Student: What is the target, and where does the binder sit on it?

Tutor: It is an Asp23/Gls24 family envelope stress response protein from a Thermoleophilaceae bacterium, possibly just one domain. The binder, a nanobody, sits against helices and neighbouring strands and loops. All structures and binding effects here are computed predictions, not measurements.

Student: Here is the target: MPPVGLRPGAVSPRAELGRVALEAAVGAEGVAAGNAGPAGQYVTDYGGVRLAGVVVAAQGVGRFSVDLFLTAELVPLGELGERLPAVVGDAVATAGLGDRLGSVSVSFLDVEHPLGWPS

And the starting nanobody: QVQLQESGGGLVQPGGSLRLSCTASESLFGIFIVGWYRQISGKERELVARIGIASGRIDYSDSVKGRFTITRDNTKNTVYLQMNSLKRGDTAVYYCNAVRPEDGGTKNIWGQGTQVTVSS

Modelled complex:
């Protein structure tokens, strides 16, 4: 099994995948934040830190599904949702975890109003 | 909480070089993304370069590609911006930004800014 990421520490490939995926998603234009859901249920544990907005589950043959739960900015959500799996896939491949990635899903739980209007 | 300390700004001639540093008060491994933004006088703050800490993915704005290089030193919790072939149009206040996980989402953290002036 290849090493998990390029840093010291004992985190599972599942946790590392969740971190990379969430990092990529929150870095994408049009995404405001990860969203843990109303009960805080959409989380992945990463070495004692709860990563809000990503759930990673075994999908068989050493691969994991990644489900993203996000707050979007006020943008066309259809286009954003179509773009994000590729953005995540590129980041996962750059991290050396491409062989671990199965399906990627995106759910938008909330939309943040832009602050472009005077208050 | 995480604090960012910038350094390395100054006055330089066109064609010159500067290296900016951004040191986090905590380990970079607790941070998603570190980026450099700049504010040219009279304009909105704009992305210059950023790096995903877990992935290693780097993005540059078109205006700096080939001239600026972002790097990091995890042992010093520091991200660097090497700025080569500086032009008068690069004159700006440069800010370090970190995007980190928080309970219920993410948080953006900003440094104080460091002035870069390109002038003959």
């Amino acid at each position: 099994m290849p090493p998990v990421g390029l840093r010291p520490g004992a985190v599972s490939p599942r946790a590392e995948l969740g971190r990379v995926a969430l990092e990529a998603a929150v870095g994408a234009e049009g995404v405001a934040a990860g969203n843990a859901g109303p009960a805080g249920q959409y989380v992945t544990d990463y070495g004692g830190v709860r990563l809000a907005g990503v759930v990673v589950a075994a999908q068989g043959v050493g691969r994991f599904s990644v489900d993203l739960f996000l707050t979007a900015e006020l943008v066309p959500l259809g286009e954003l949702g179509e773009r994000l799996p590729a953005v995540v896939g590129d980041a996962v491949a750059t991290a050396g975890l491409g062989d671990r990635l199965g399906s990627v899903s995106v759910s938008f739980l909330d939309v943040e109003h832009p602050l472009g209007w005077p208050s | 909480q995480v604090q960012l300390q910038e350094s390395g700004g100054g006055l330089v001639q066109p064609g010159g070089s500067l290296r900016l540093s951004c040191t986090a008060s905590e380990s970079l491994f607790g941070i998603f993304i570190v980026g450099w933004y700049r504010q040219i006088s009279g304009k909105e703050r704009e992305l210059v370069a950023r790096i995903g800490i877990a992935s290693g993915r780097i993005d540059y704005s078109d205006s700096v590609k080939g001239r600026f290089t972002i790097t990091r030193d995890n042992t010093k919790n520091t991200v660097y911006l090497q700025m080569n072939s500086l032009k008068r149009g690069d004159t700006a206040v440069y800010y370090c930004n970190a995007v980190r996980p928080e309970d219920g989402g993410t948080k953006n953290i900003w440094g104080q800014g460091t002035q870069v002036t390109v002038s003959s």

Numbering runs sequentially along each chain, without an antibody scheme. Each trial makes swaps in the working design, the best binder so far.

The first trial pairs F29D with G56L. In the binder's CDR1 loop, Phe29 rests against target Pro8, and its backbone hydrogen-bonds to target Arg19. Gly56, in CDR2, grazes target Thr94. What happens?

Tutor: Computed binding goes down sharply. Asp29 keeps the backbone bond but lies against target Leu6 instead. A charge may suit this largely nonpolar patch poorly, though the leucine at binder position 56 could also be responsible.

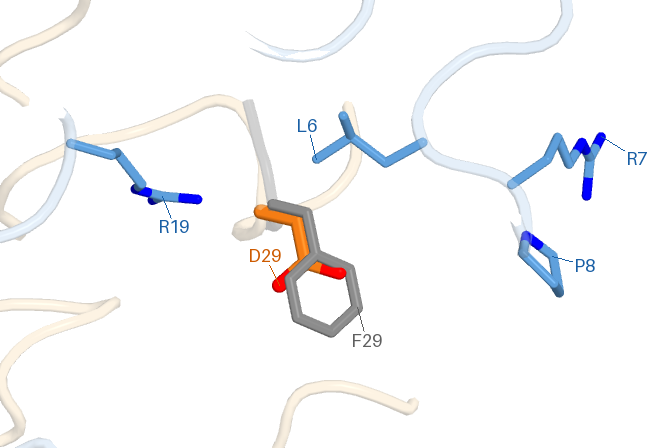
F29D, with the old side chain gray, the new one orange, and target Leu6, Arg7, Pro8 and Arg19 blue. Throughout, dashed lines are the polar contacts of just the one model drawn; the description keeps to bonds found in a majority of the models.

Student: What about F29L at the same spot, with G52N? Binder Gly52, in CDR2, just brushes target Glu23.

Tutor: That variant ranks far worse, and it cannot be placed reliably on the target. Asparagine may crowd the approach to Glu23, but this trial does not separate the swaps.

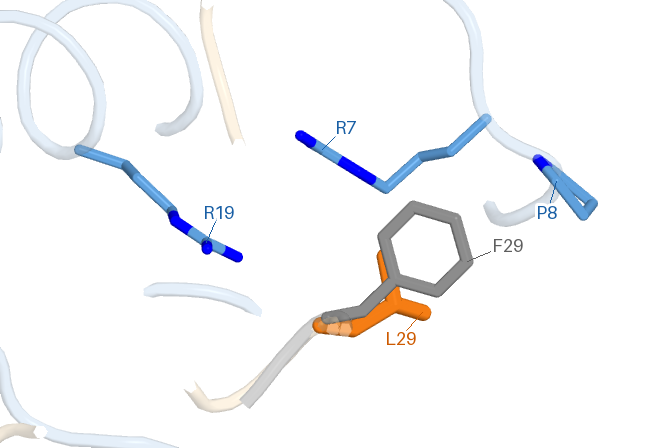
F29L laid onto the earlier design's pose, beside target Arg7, Pro8 and Arg19.

Student: Next come I31F and N108D. Binder Ile31, in CDR1, bonds to target Arg19 through its backbone, while Asn108 in CDR3 has no lasting contact.

Tutor: The modelled interaction gets weaker. Phe31 keeps the backbone bond, Asp108 finds no steady partner, and binder Arg57 gains a contact with target Ala91. These contacts do not explain the decline.

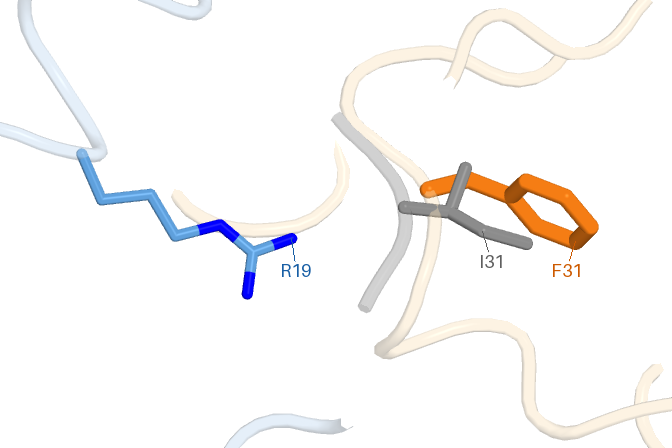
I31F beside target Arg19.

Student: And F32A with S55Y? Binder Phe32, in CDR1, lies against target Arg19, Leu22, Glu23 and Leu51. Binder Ser55, in CDR2, touches target Ala91 and hydrogen-bonds to Glu23 through both backbone and side chain.

Tutor: By the model, this variant is much less likely to bind, and it has no dependable pose. Alanine removes a broad packing surface, while tyrosine probably cannot put its hydroxyl where serine does. Either could be enough.

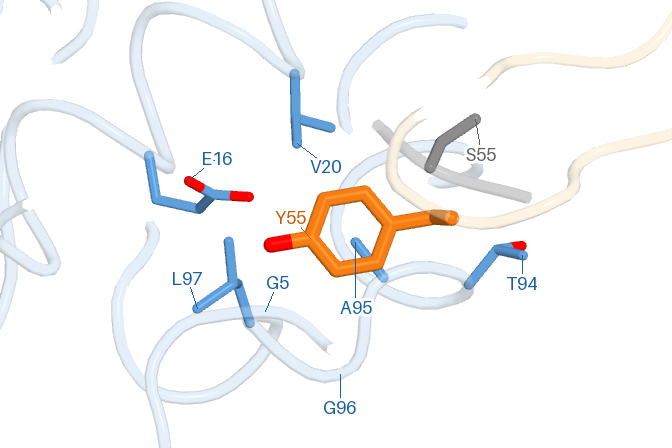
S55Y laid onto the earlier design's pose, with target residues including Val20, Thr94 and Ala95.

Student: How does A54V fare alone? Binder Ala54, in CDR2, leans on target Arg19, with a backbone bond to target Glu23.

Tutor: It is predicted to weaken binding greatly. Val54 keeps both contacts and even reaches target Glu16, so no lost contact accounts for it. Perhaps a branched side chain fits awkwardly so close to the helix.

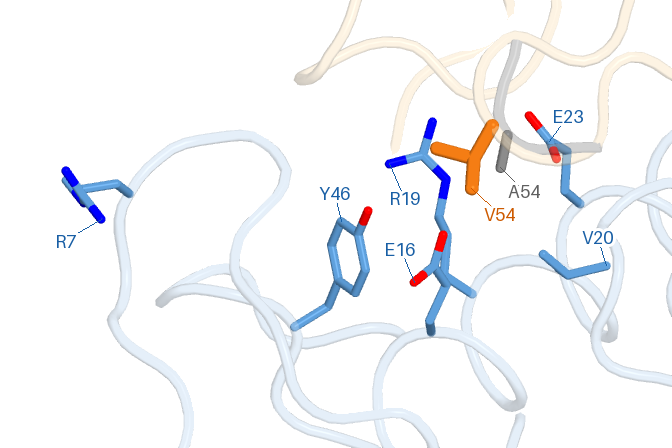
A54V among target residues including Glu16, Arg19, Val20 and Glu23.

Student: Now G30N with R50K. Binder Gly30, in CDR1, has no steady contact. The binder's Arg50, in CDR2, touches target Gly27 and hydrogen-bonds to its backbone.

Tutor: Computed binding goes up, and both swaps enter the working design. Lys50 keeps the hydrogen bond without the packing, and Asn30 gains no stable partner. The slimmer lysine tip may fit more easily, or asparagine may influence the loop's shape, but neither can be credited alone.

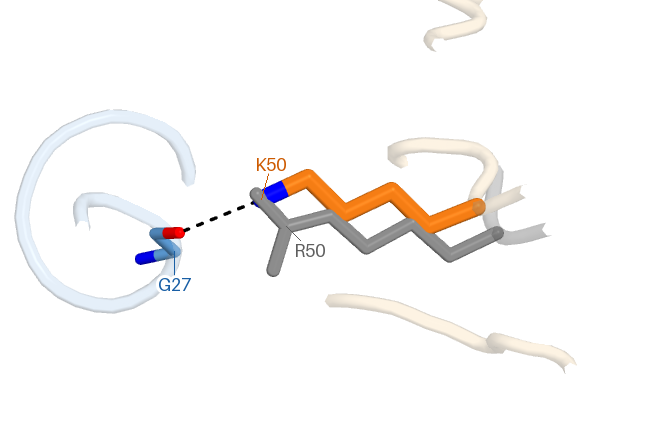
The binder's R50K beside target Gly27.

Student: What about F29L with A54G? Binder Phe29 now lies along target Arg7 and Pro8 and bonds to Arg19, while binder Ala54 still meets target Arg19 and Glu23.

Tutor: It ranks about the same, so neither swap is kept. Leu29 only skims target Leu6, Pro8 and Arg19. Gly54 retains its backbone bond to Glu23, though binder Ile53 loses its own. Leucine seems tolerable at 29, which casts suspicion on G52N in the earlier pair.

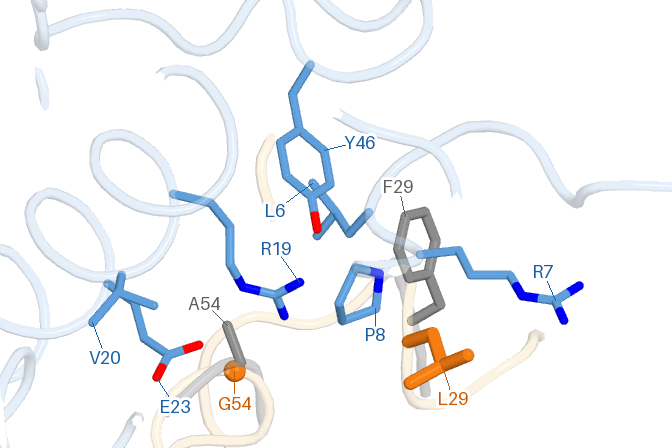
F29L and A54G, with target residues including Leu6, Pro8, Arg19 and Glu23.

Student: Then S55L with P101A? Binder Ser55 has its two bonds to target Glu23 and its contact with Ala91. Binder Pro101, in CDR3, grazes target Leu51.

Tutor: The modelled interaction gets much weaker. Leu55 contacts target Val20, Glu23 and Ala24 but keeps only the backbone bond, and Ala101 brushes target Val49. Binder Phe29 trades target Pro8 and Arg19 for Val49, and binder Thr106 leaves target Val26. Losing the serine hydroxyl is a plausible cause, although removing proline could also loosen CDR3.

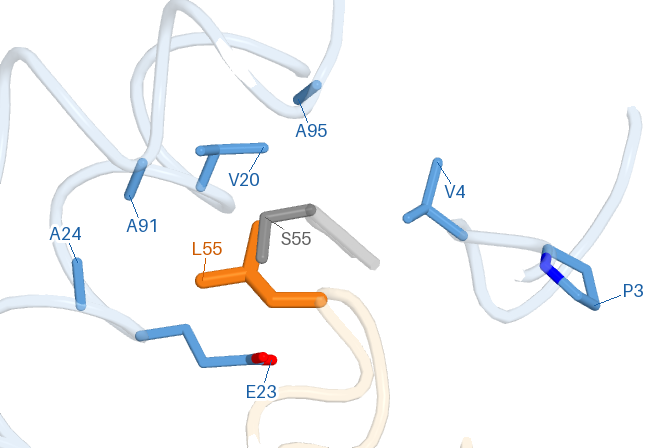
S55L, with target residues including Val20, Glu23, Ala24 and Ala91.

Student: What does G52I do, at the binder glycine that lightly touches target Glu23?

Tutor: It ranks far worse, with no trustworthy placement on the target. This swap stands alone, so it suggests that position 52 lacks room for a sizeable side chain, or needs a backbone shape that glycine adopts easily. The G52N result fits either reading.

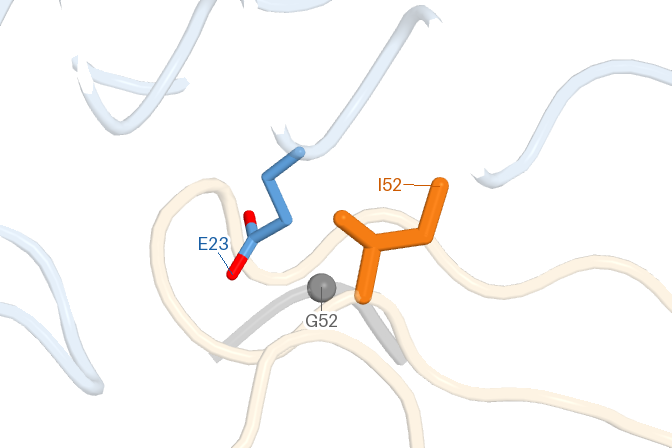
G52I beside target Glu23.

Student: Next is F32G with S55F. Binder Phe32 now covers target Leu22, Glu23, Val26 and Leu51, and binder Ser55 still holds Glu23.

Tutor: Computed binding goes down steeply, and no reliable pose emerges. As with F32A and S55Y, a ring disappears from the helix surface while another replaces a small hydrogen-bond donor. Both changes may contribute.

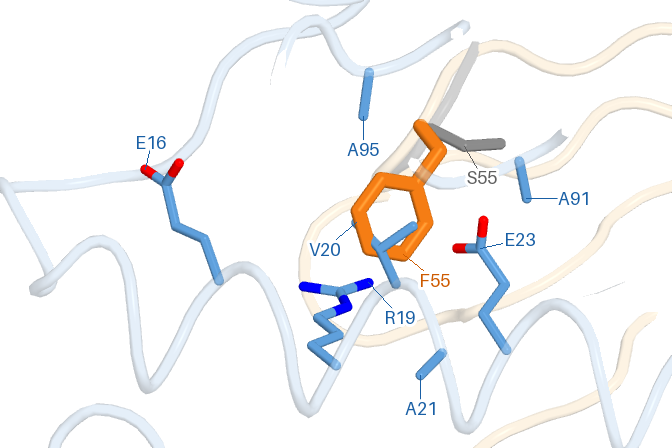
S55F laid onto the earlier design's pose, with target residues including Val20, Glu23 and Ala91.

Student: And T106Q with K107R, both in CDR3? Binder Thr106 touches target Val26 and bonds to the backbone of target Ala32. Binder Lys107 has no regular partner.

Tutor: The pair is predicted to strengthen binding and joins the working design. Gln106 keeps the Ala32 bond and rests on target Ala33, while Arg107 makes no steady contact. Nearby, binder Asp103 and Gly104 gain hydrogen bonds to the backbone of the target's Arg50, and Asp103 also presses against that residue. The benefit may come from the loop settling along this strand, prompted by either swap.

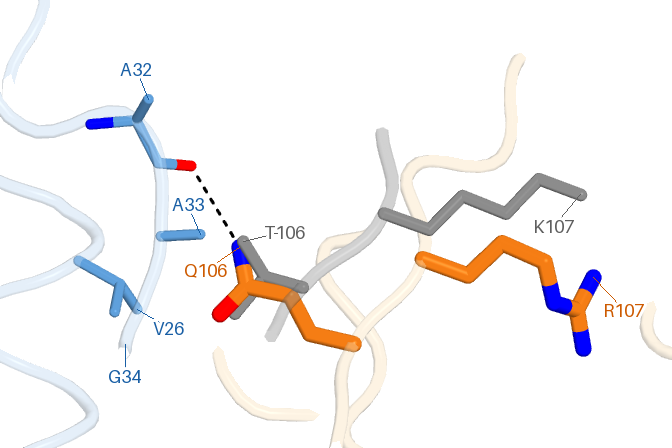
T106Q and K107R, with target Val26, Ala32, Ala33 and Gly34.

Student: What does A54V do in this working design? Binder Ala54 still touches target Arg19 and bonds to Glu23.

Tutor: The modelled interaction gets weaker. Val54 preserves both contacts, but binder Arg57 loses a hydrogen bond to the backbone of target Val87. Valine has now cost something in two backgrounds, whereas glycine was tolerated in a pair, so space here is probably limited.

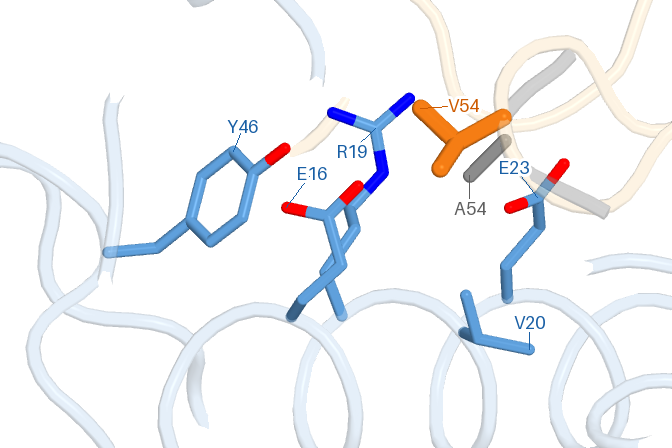
A54V, with target Glu16, Arg19, Val20, Glu23 and Tyr46.

Student: How about P101I? Binder Pro101 makes only glancing contact with target Leu6 and Leu51.

Tutor: This one ranks better and is carried forward. Ile101 lightly touches target Arg19, Val49 and Leu51. Binder Ile33 gains contact with target Gly27, while binder Phe32 loses target Arg19. Isoleucine may suit the nonpolar strand residues or let the loop adjust, though such light contacts leave the reason uncertain.

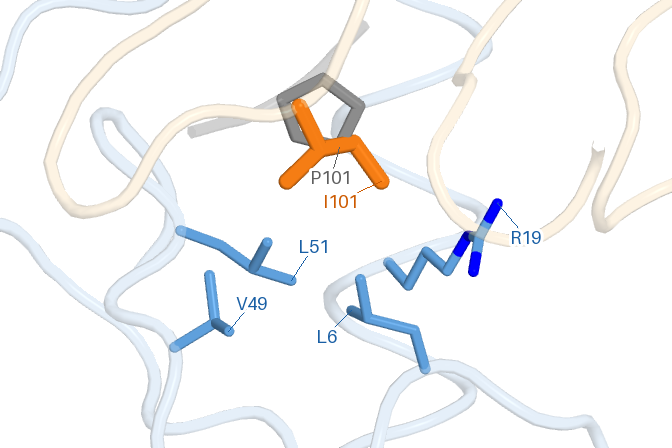
P101I, with target Leu6, Arg19, Val49 and Leu51.

Student: Now S55H with Q106W. Binder Ser55 engages target Glu23 and Ala91. Binder Gln106 rests on target Ala33 and bonds to the backbones of Ala32 and Gly34.

Tutor: The variant is far less likely to bind, by the model, and its pose shifts. His55 scarcely reaches Glu23, Trp106 lies on target Leu22, and binder Ile101 settles against target Val49. Binder Ile33 loses target Gly27, and binder Arg57 loses both its salt bridge to target Asp90 and its contact with Ala91. Either bulky ring could be displacing the nanobody.

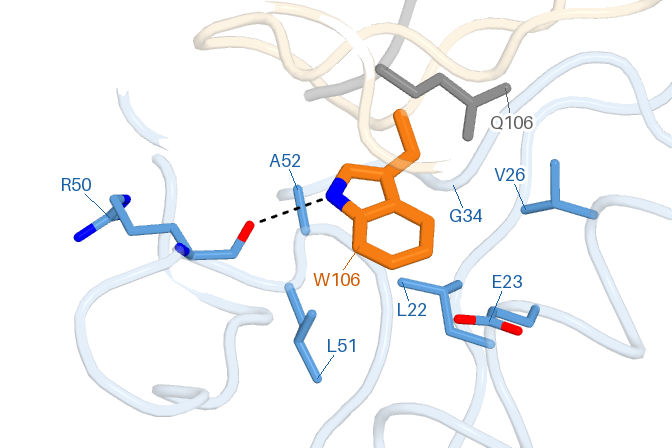
Q106W, with target residues including Leu22, Val26, Gly34 and Leu51.

Student: What about F32I alone? Binder Phe32 currently sits on target Leu22, Glu23 and Val26.

Tutor: Computed binding goes down. Ile32 keeps Glu23 and Val26 but misses Leu22. Binder Gln106 exchanges target Ala32 and Ala33 for a bond to the backbone of Ala52, while binder Phe29 and Ile101 pick up target Tyr46 and Leu51, respectively. Being nonpolar seems insufficient here, and the ring's reach probably matters.

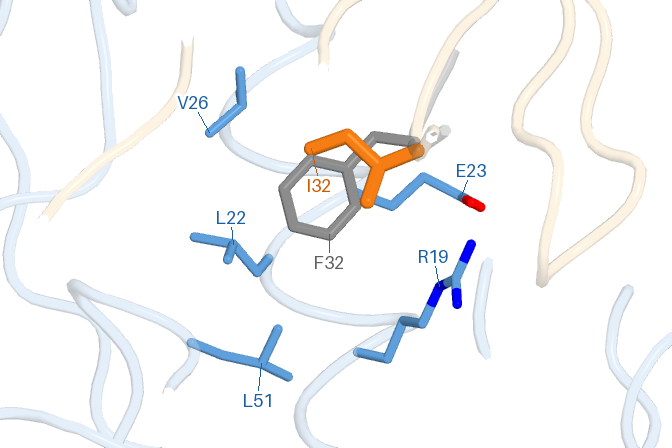
F32I, with target Arg19, Leu22, Glu23, Val26 and Leu51.

Student: And Q106S? Binder Gln106 still touches target Ala33 and bonds to the backbone on either side.

Tutor: Predicted binding is essentially unchanged, and the working design keeps glutamine. Ser106 has no persistent contact, so glutamine's hydrogen bonds appear to add little overall, perhaps because they merely replace bonds to water.

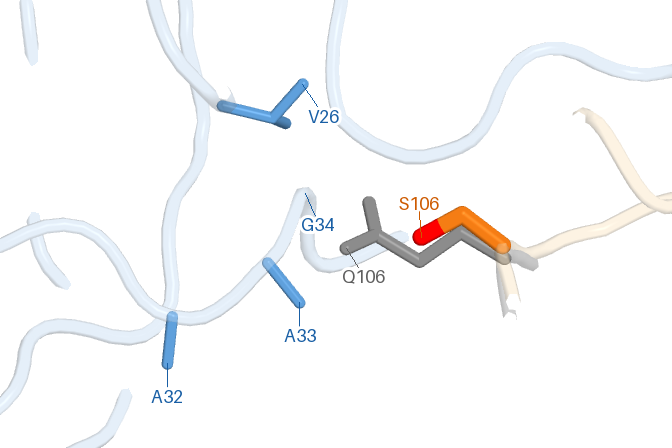
Q106S, with target Val26, Ala32, Ala33 and Gly34.

Student: Which design comes out best overall?

Tutor: The one carrying G30N, R50K, P101I, T106Q and K107R. It ranks far better than the start, and its interface is predicted with confidence. Its sequence is: QVQLQESGGGLVQPGGSLRLSCTASESLFNIFIVGWYRQISGKERELVAKIGIASGRIDYSDSVKGRFTITRDNTKNTVYLQMNSLKRGDTAVYYCNAVRIEDGGQRNIWGQGTQVTVSS

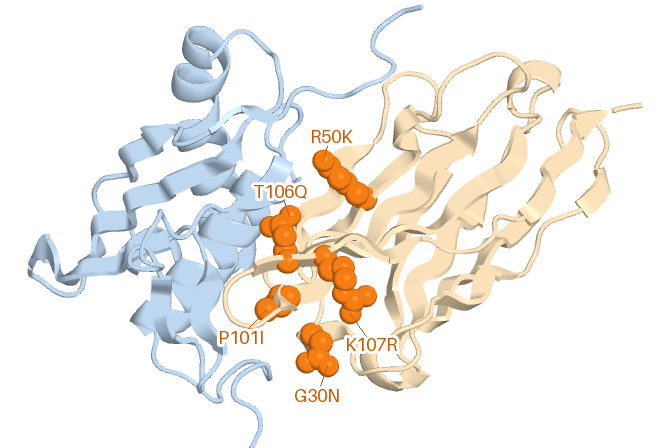
The final complex, with the target pale blue, the binder pale orange and side chains that differ from the start as orange spheres.

Student: So what does this target want from a binder?

Tutor: The predictions favor a compact CDR2 around target Glu23, which takes hydrogen bonds from the binder's backbone at 53 to 55 and from the Ser55 hydroxyl. That points to glycine at 52, a small residue at 54 and probably serine at 55, although serine was only ever replaced in pairs. On either side, binder Lys50 bonds to target Gly27, and binder Arg57 pairs with target Asp90.

In CDR1, they favor phenylalanine at 32, lying with Ile33 against the target helix, while the backbone at 29 and 31 holds target Arg19. In CDR3, they prefer isoleucine to proline at 101, with binder Asp103 and Gly104 bonded to target Arg50 and Asp103 adding a salt bridge. Position 106 accepts glutamine or serine. The changes to avoid, by the model, are added bulk at 52, 54 or probably 55, and loss of the ring at 32.